Researcher: The target is aspartyl/glutamyl-tRNA amidotransferase subunit B from Actinomycetes.

Target sequence: MSESATLVVEVHVPLTPDTEVAEGESRFPWIESLVEFTTELDEAGDIFVVEEGDVFNDAYVIVITGADESTLTGIANRVANLPGIPTGVFAVVTDSDAEELGQGTTIEIS

Starting minibinder: NAEKRRKYYRRLAGYRLQEFNKRVKRVLRENGASKRDIRKYRRQLRKIRRKIRRRARRHPFTEGEEEALEEIMEEAREEFEEIVEEFLNQ

Modelled complex:
């Protein structure tokens, strides 16, 4: 119903199994850091987190909006550089009218 | 398929929460909220958004999807309005 779709970026972080997991550690400890990072940006008003924690095609996906494309894709690059983030991070540039995750222009980040 | 539709409605809830969030922040700013005030209320607003997103994630959206979404968003609206009222009454 909107006059135009809202620009959206999906940040896909592969759920690559860690072969070494210490007692008491989560299998994907970087998820907490990822969530905290995007939460701080949302609280600062720099972006808006639409969805967090959805699993799609063996990736943990965070959906962000509220900024221009260069800003949102730059944030995907910053995600890829967070400590412990596996390789293979990519962004999907899409919009609020997309019915499924992964529909849009894929940008390799790492 | 049903899973694709359910995920779609969950994302629609997210977009609706963005609109409510923007409206609340605009009203606060127009009524004299400082940057510090806005940061304080952003934390409260995010807690509401997280709660509503969880409700949307638990919803099956198998039939009556639009009515279900509107019910979820009415809860969100009420909670967001409480934030505005709290600020305006201080």
């Amino acid at each position: 119903m909107s006059e135009s779709a809202t620009l959206v970026v999906e940040v896909h972080v592969p759920l690559t199994p860690d072969t070494e997991v210490a007692e008491g550690e989560s299998r994907f400890p970087w998820i907490e850091s990822l969530v905290e990072f995007t939460t701080e940006l949302d609280e600062a008003g720099d972006i808006f987190v639409v969805e967090e924690g959805d699993v799609f095609n063996d990736a943990y996906v965070i959906v962000i909006t509220g900024a221009d494309e260069s800003t949102l894709t730059g944030i995907a690059n910053r995600v890829a550089n967070l400590p412990g983030i596996p390789t293979g991070v990519f962004a999907v540039v899409t919009d609020s009218d997309a019915e499924e995750l992964g529909q849009g222009t894929t940008i390799e980040i790492s | 398929n049903a899973e694709k539709r359910r995920k779609y409605y969950r994302r629609l809830a997210g977009y609706r929460l963005q609109e409510f969030n923007k409206r609340v922040k605009r009203v606060l700013r127009e009524n004299g909220a400082s940057k510090r005030d806005i940061r304080k209320y952003r934390r409260q607003l995010r807690k509401i958004r997280r709660k509503i997103r969880r409700r949307a994630r638990r919803h099956p959206f198998t039939e009556g999807e639009e009515e279900a979404l509107e019910e979820i968003m009415e809860e969100a609206r009420e909670e967001f309005e409480e934030i505005v009222e709290e600020f305006l009454n201080q």

Modeller: All structures and outcomes here are computed predictions, not measurements, and real binding may differ.

Researcher: The first trial changes the binder's Y to Q at position 15 and R to H at position 46. What happens?

Modeller: Y15 rests against target V8, V50 and S96, while R46 touches target T39, E43 and E52. The pair is predicted to diminish binding. No reliable bound arrangement emerges, and the two effects cannot be separated.

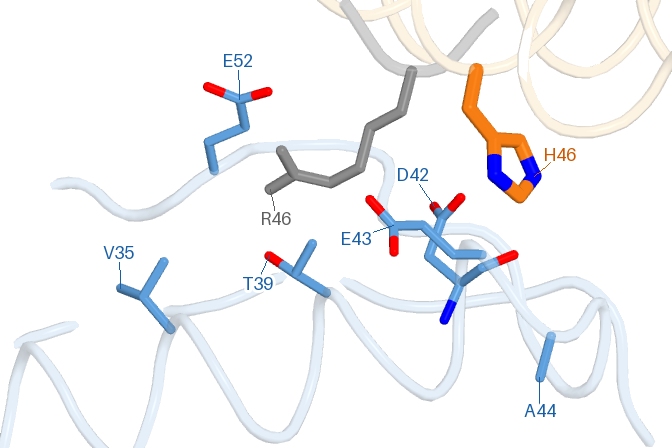
R to H at position 46, old side chain gray and new orange, with target residues including T39, E43 and E52 in blue. The close-ups each come from a single predicted structure, whose polar contacts are dashed; the text counts only contacts that most of the models share.

Researcher: What about Q to E at position 18, N to I at 21, R to K at 49 and P to R at 60?

Modeller: Binder Q18, N21 and R49 touch target F48, R49 also pairs with target D42, and P60 has no lasting contact. The variant scores level with the parent sequence, which stays. K49 adds a hydrogen bond to the target's V49 backbone, perhaps offset by lost packing against target T39 and E43.

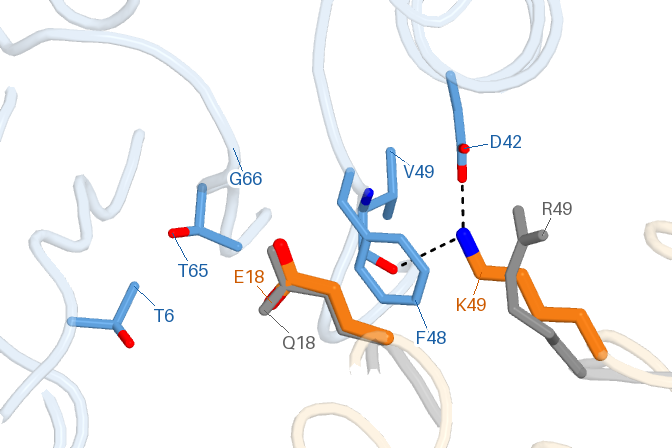
Q to E at position 18 and R to K at 49, with target D42, F48 and V49.

Researcher: And L to W at position 17 with K to H at 25?

Modeller: The originals only graze target F48 and G45, respectively. This comes out behind in the prediction, with its placement uncertain. Such faint contacts do not explain the loss.

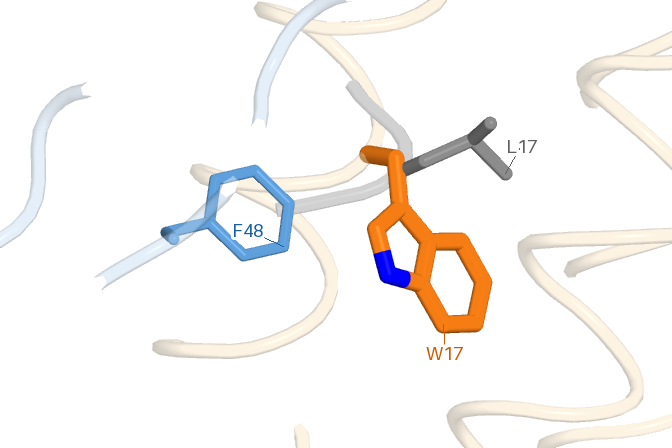
L to W at position 17, beside target F48.

Researcher: How do R to E at position 10 and R to P at 43 fare?

Modeller: The arginines form salt bridges with target D54 and E43, respectively. Replacing them is predicted to destabilize the complex. E10 sits near target E51, suggesting repulsion, while P43 loses contact and may distort the binder's second helix.

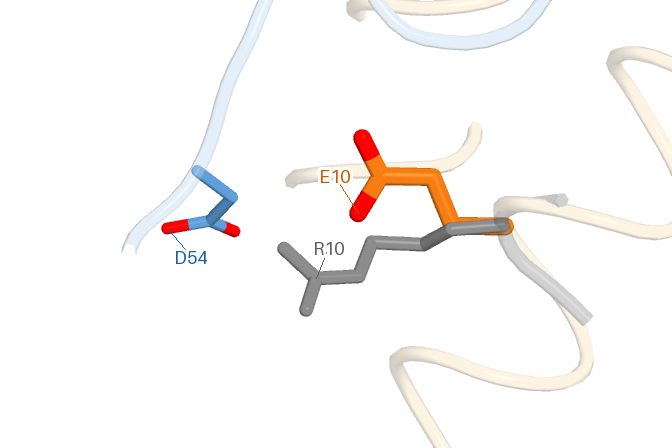
R to E at position 10, with target D54.

Researcher: Next is Y to R at position 15, L to F at 17, and R to E at both 50 and 57.

Modeller: Y15 covers the target's V8 and V50, L17 brushes its F48, R50 pairs with its E52, and R57 bonds to its G53 backbone. The variant scores far below the parent sequence and has no dependable placement. Lost aromatic packing and acids facing an acidic surface could both contribute.

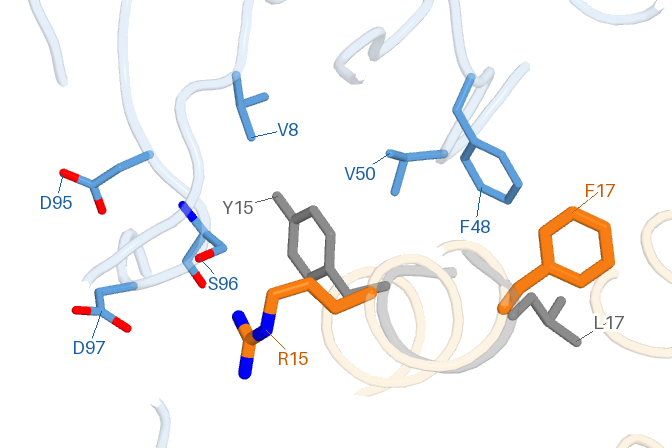
Y to R at position 15 and L to F at 17, overlaid on the parent's pose near target V8, F48 and V50.

Researcher: What of Q to L at position 18 and R to S at 42?

Modeller: Q18 touches target F48, and R42 target E43. Predicted binding is essentially unchanged, so neither change is kept. L18 still meets F48; S42 loses contact, but new bonds from binder R46 and R50 to target E43 may compensate.

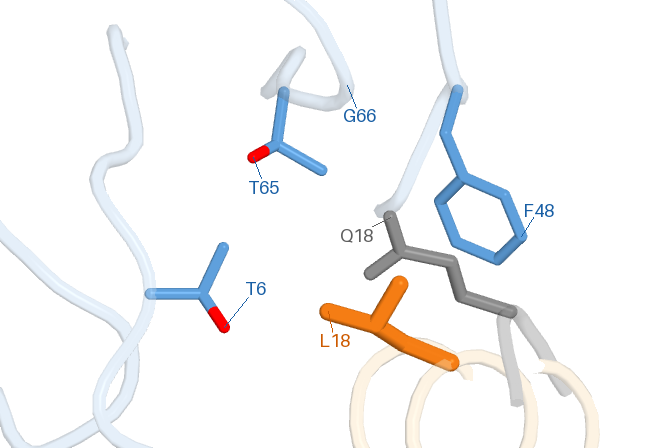
Q to L at position 18, with target T6, F48, T65 and G66.

Researcher: And L to R at position 17 with R to K at 43?

Modeller: L17 skims target F48, and R43 pairs with target E43. Together the changes are predicted to diminish binding. The binder's placement is unresolved, leaving the cause unclear.

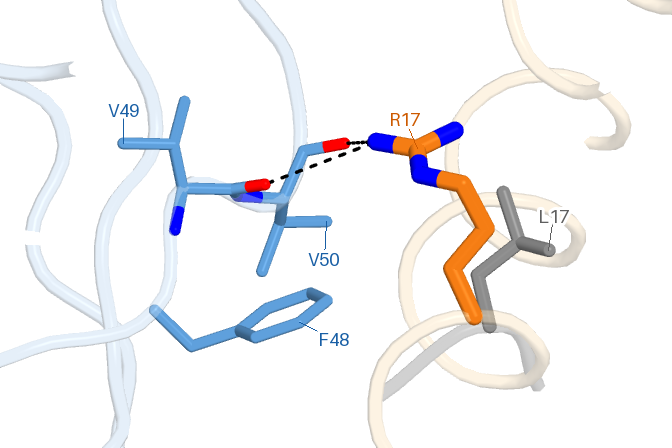
L to R at position 17, near target F48, V49 and V50.

Researcher: What follows from K to Y at position 4 and L to I at 17?

Modeller: K4 forms a salt bridge with target E100, and L17 lies at the edge of target F48. This variant scores below the parent sequence, without a trustworthy bound structure. Losing the charge pair may contribute.

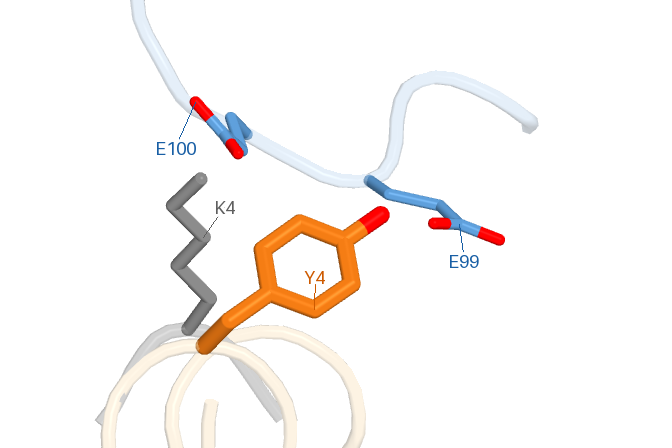
K to Y at position 4, overlaid on the parent's pose beside target E99 and E100.

Researcher: What does R to K at position 49 do alone?

Modeller: R49 pairs with target D42 and leans on target F48. The change is predicted to boost binding greatly and enters the parent sequence. Lysine keeps both contacts and hydrogen-bonds to the target's V49 backbone, so its compact charged tip may fit better. Elsewhere, binder R10 gains a salt bridge and R50 loses one. The changes accompanying K49 earlier apparently mask its benefit.

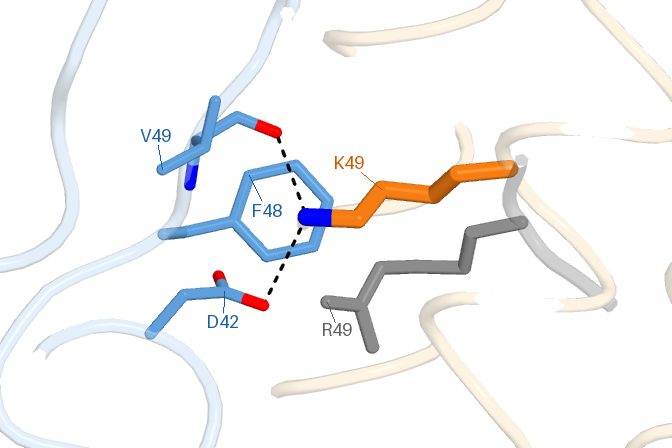
R to K at position 49, with target D42, F48 and V49.

Researcher: Now R to K at position 11, Y to A at 15, R to Q at 39 and R to F at 53?

Modeller: On the target, R11 contacts E99 and L101; Y15 contacts V8, V50 and S96; R39 contacts E40 and A44; and R53 contacts E51 and G53. The variant comes out far behind in the prediction, with no clear docking. Removing the tyrosine ring is one plausible cause.

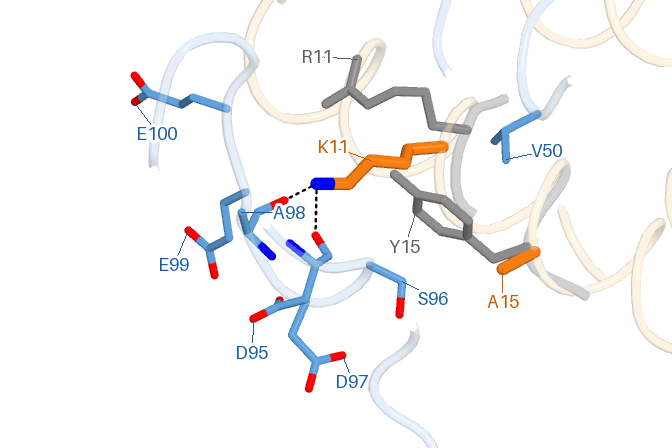
R to K at position 11 and Y to A at 15, with target V50, S96 and E99.

Researcher: How about Q to R at position 18, N to L at 21, K to M at 49 and G to E at 64?

Modeller: Binder Q18, N21 and K49 meet target F48, K49 also holds target D42 and V49, and G64 has no regular partner. The set is predicted to destabilize the complex. R18 additionally reaches target T65, but L21 hardly meets F48, and M49 keeps only the packing. Losing lysine's polar bonds probably matters.

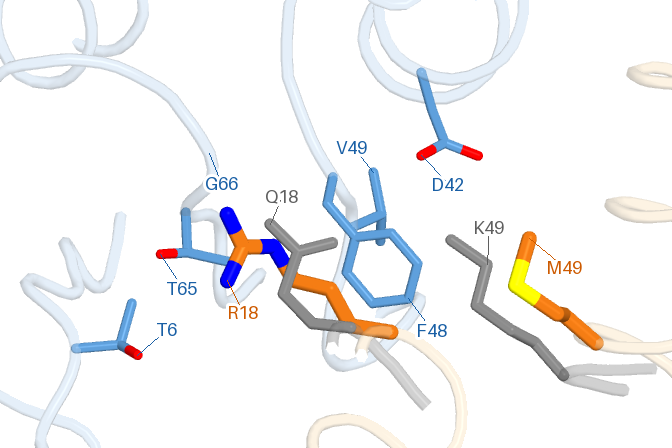
Q to R at position 18 and K to M at 49, with target D42, F48 and T65.

Researcher: And Y to Q at position 15 by itself?

Modeller: Y15 lies against target V8, V50 and S96. Its replacement scores far below the parent sequence. Glutamine misses V8, and binder R11 and R53 also lose contacts. The broad ring likely covers this largely nonpolar patch better than a flexible amide.

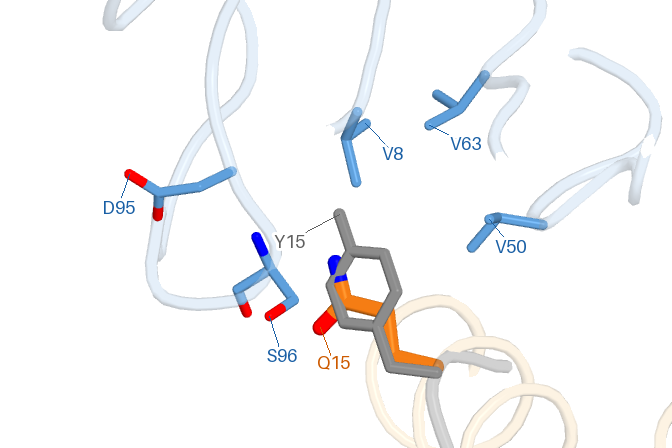
Y to Q at position 15, with target V8, V50 and S96.

Researcher: Next come Y to R at position 8, Q to Y at 18, Q to K at 44 and R to F at 46.

Modeller: Y8 touches target E99, Q18 target F48, and R46 target T39 and E52; Q44 has no stable contact. The combination is predicted to stabilize the complex and becomes the parent sequence. Y18 spreads across target T6, F48, T65 and G66, while F46 lies against target T39, D42 and E43. R8 retains the E99 contact, and K44 stays free. Broader aromatic packing may explain the gain, though no change is isolated.

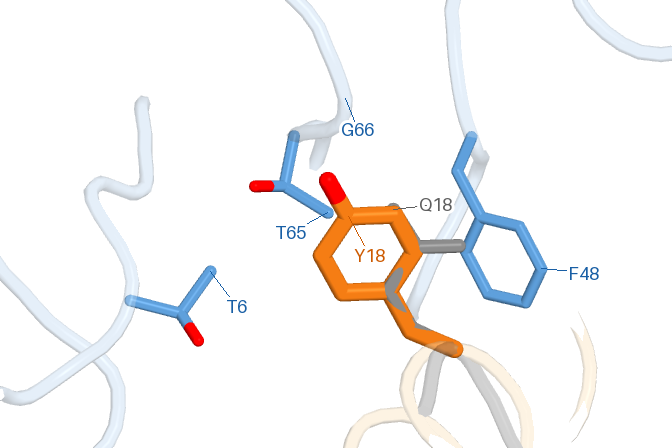
Q to Y at position 18, with target T6, F48, T65 and G66.

Researcher: What about R to K at position 50 and R to M at 53?

Modeller: Both arginines pair with target E52, and R53 also bonds to target D42 and the V49 backbone. The variant comes out ahead in the prediction, and both changes carry forward. K50 keeps its salt bridge, M53 only brushes target V50, and binder K49 regains its bond to target V49. Removing R53 may relieve competition with K49.

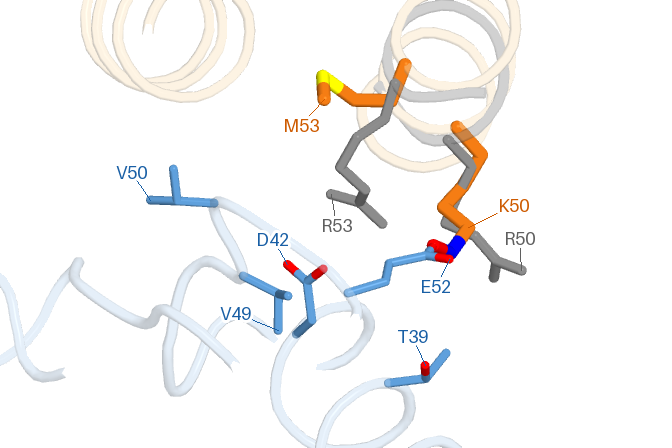
R to K at position 50 and R to M at 53, with target D42, V49, V50 and E52.

Researcher: And K to H at position 4, Y to R at 18, R to N at 42 and K to N at 49?

Modeller: K4 pairs with target E100, Y18 covers the patch around target F48, R42 meets target A44, and K49 holds target D42, F48 and V49. These changes are predicted to diminish binding. H4 scarcely reaches E100, while R18 and N49 retain only F48. Lost salt bridges and packing probably outweigh N42's new bonds to the target backbone.

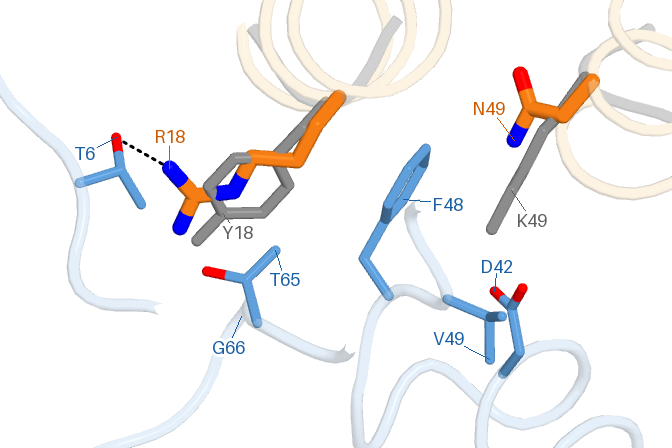
Y to R at position 18 and K to N at 49, with target D42, F48 and T65.

Researcher: How does P to L at position 60 fare?

Modeller: P60 sits in a binder loop without persistent target contact. The prediction is about even, so proline stays. Leucine makes no lasting contact either, which likely explains the tie.

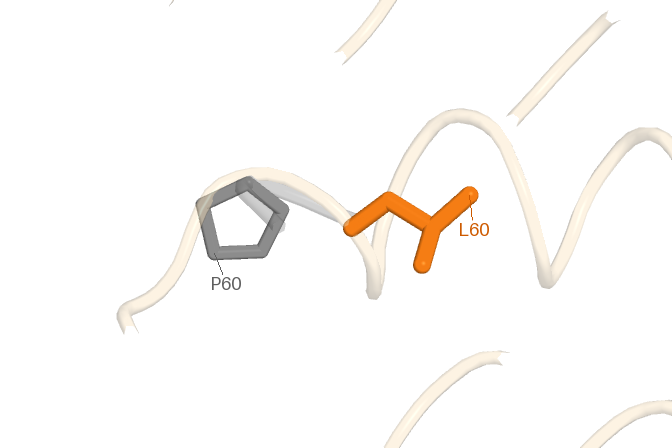
P to L at position 60, with no target residue close enough to show.

Researcher: And K to E at position 22 with T to V at 62?

Modeller: Neither K22, in the binder's first helix, nor loop residue T62 engages the target consistently. The variant scores about level and is not kept. The replacements also stay free, and a lost hydrogen bond from binder E19 to target T6 seems to matter little.

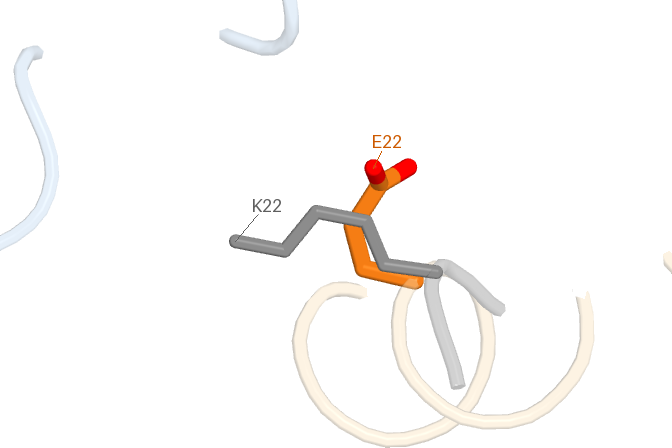
K to E at position 22, with no target residue within drawing range.

Researcher: Which design is best overall?

Modeller: The one carrying R8, Y18, K44, F46, K49, K50 and M53. It scores far above the start, with a confidently predicted interface.

Final sequence: NAEKRRKRYRRLAGYRLYEFNKRVKRVLRENGASKRDIRKYRRKLFKIKKKIMRRARRHPFTEGEEEALEEIMEEAREEFEEIVEEFLNQ

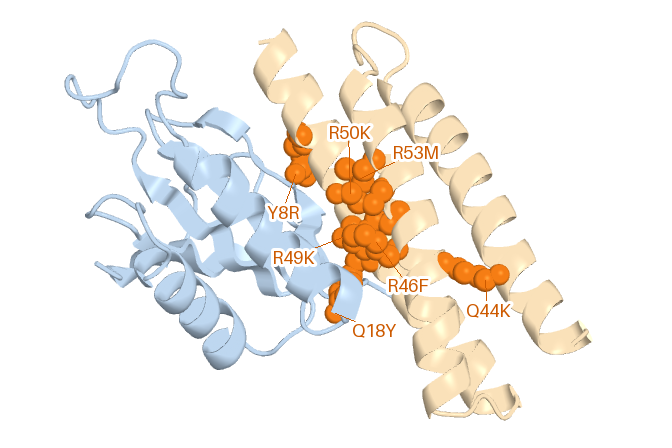
The final complex, target pale blue and binder pale orange, with side chains differing from the start as orange spheres.

Researcher: What does this target want from a binder?

Modeller: The predictions favor aromatic packing bordered by positive charges. The clearest evidence supports tyrosine at binder position 15, over target V8, V50 and S96, and lysine at 49, joining target D42, F48 and the V49 backbone. Tyrosine at 18, phenylalanine at 46, lysine at 50 and methionine at 53 are favored too, though only in combinations. Binder K4, K7, R10, K50 and R57 complement the target's acidic E100, D54, E52 and E51.

The predictions argue against losing the ring at 15 and, less certainly because the changes are grouped, against neutral residues at 49, acids facing the acidic surface, proline within the second helix and replacing binder L17. The loop changes at 60 and 62 appear to make little difference.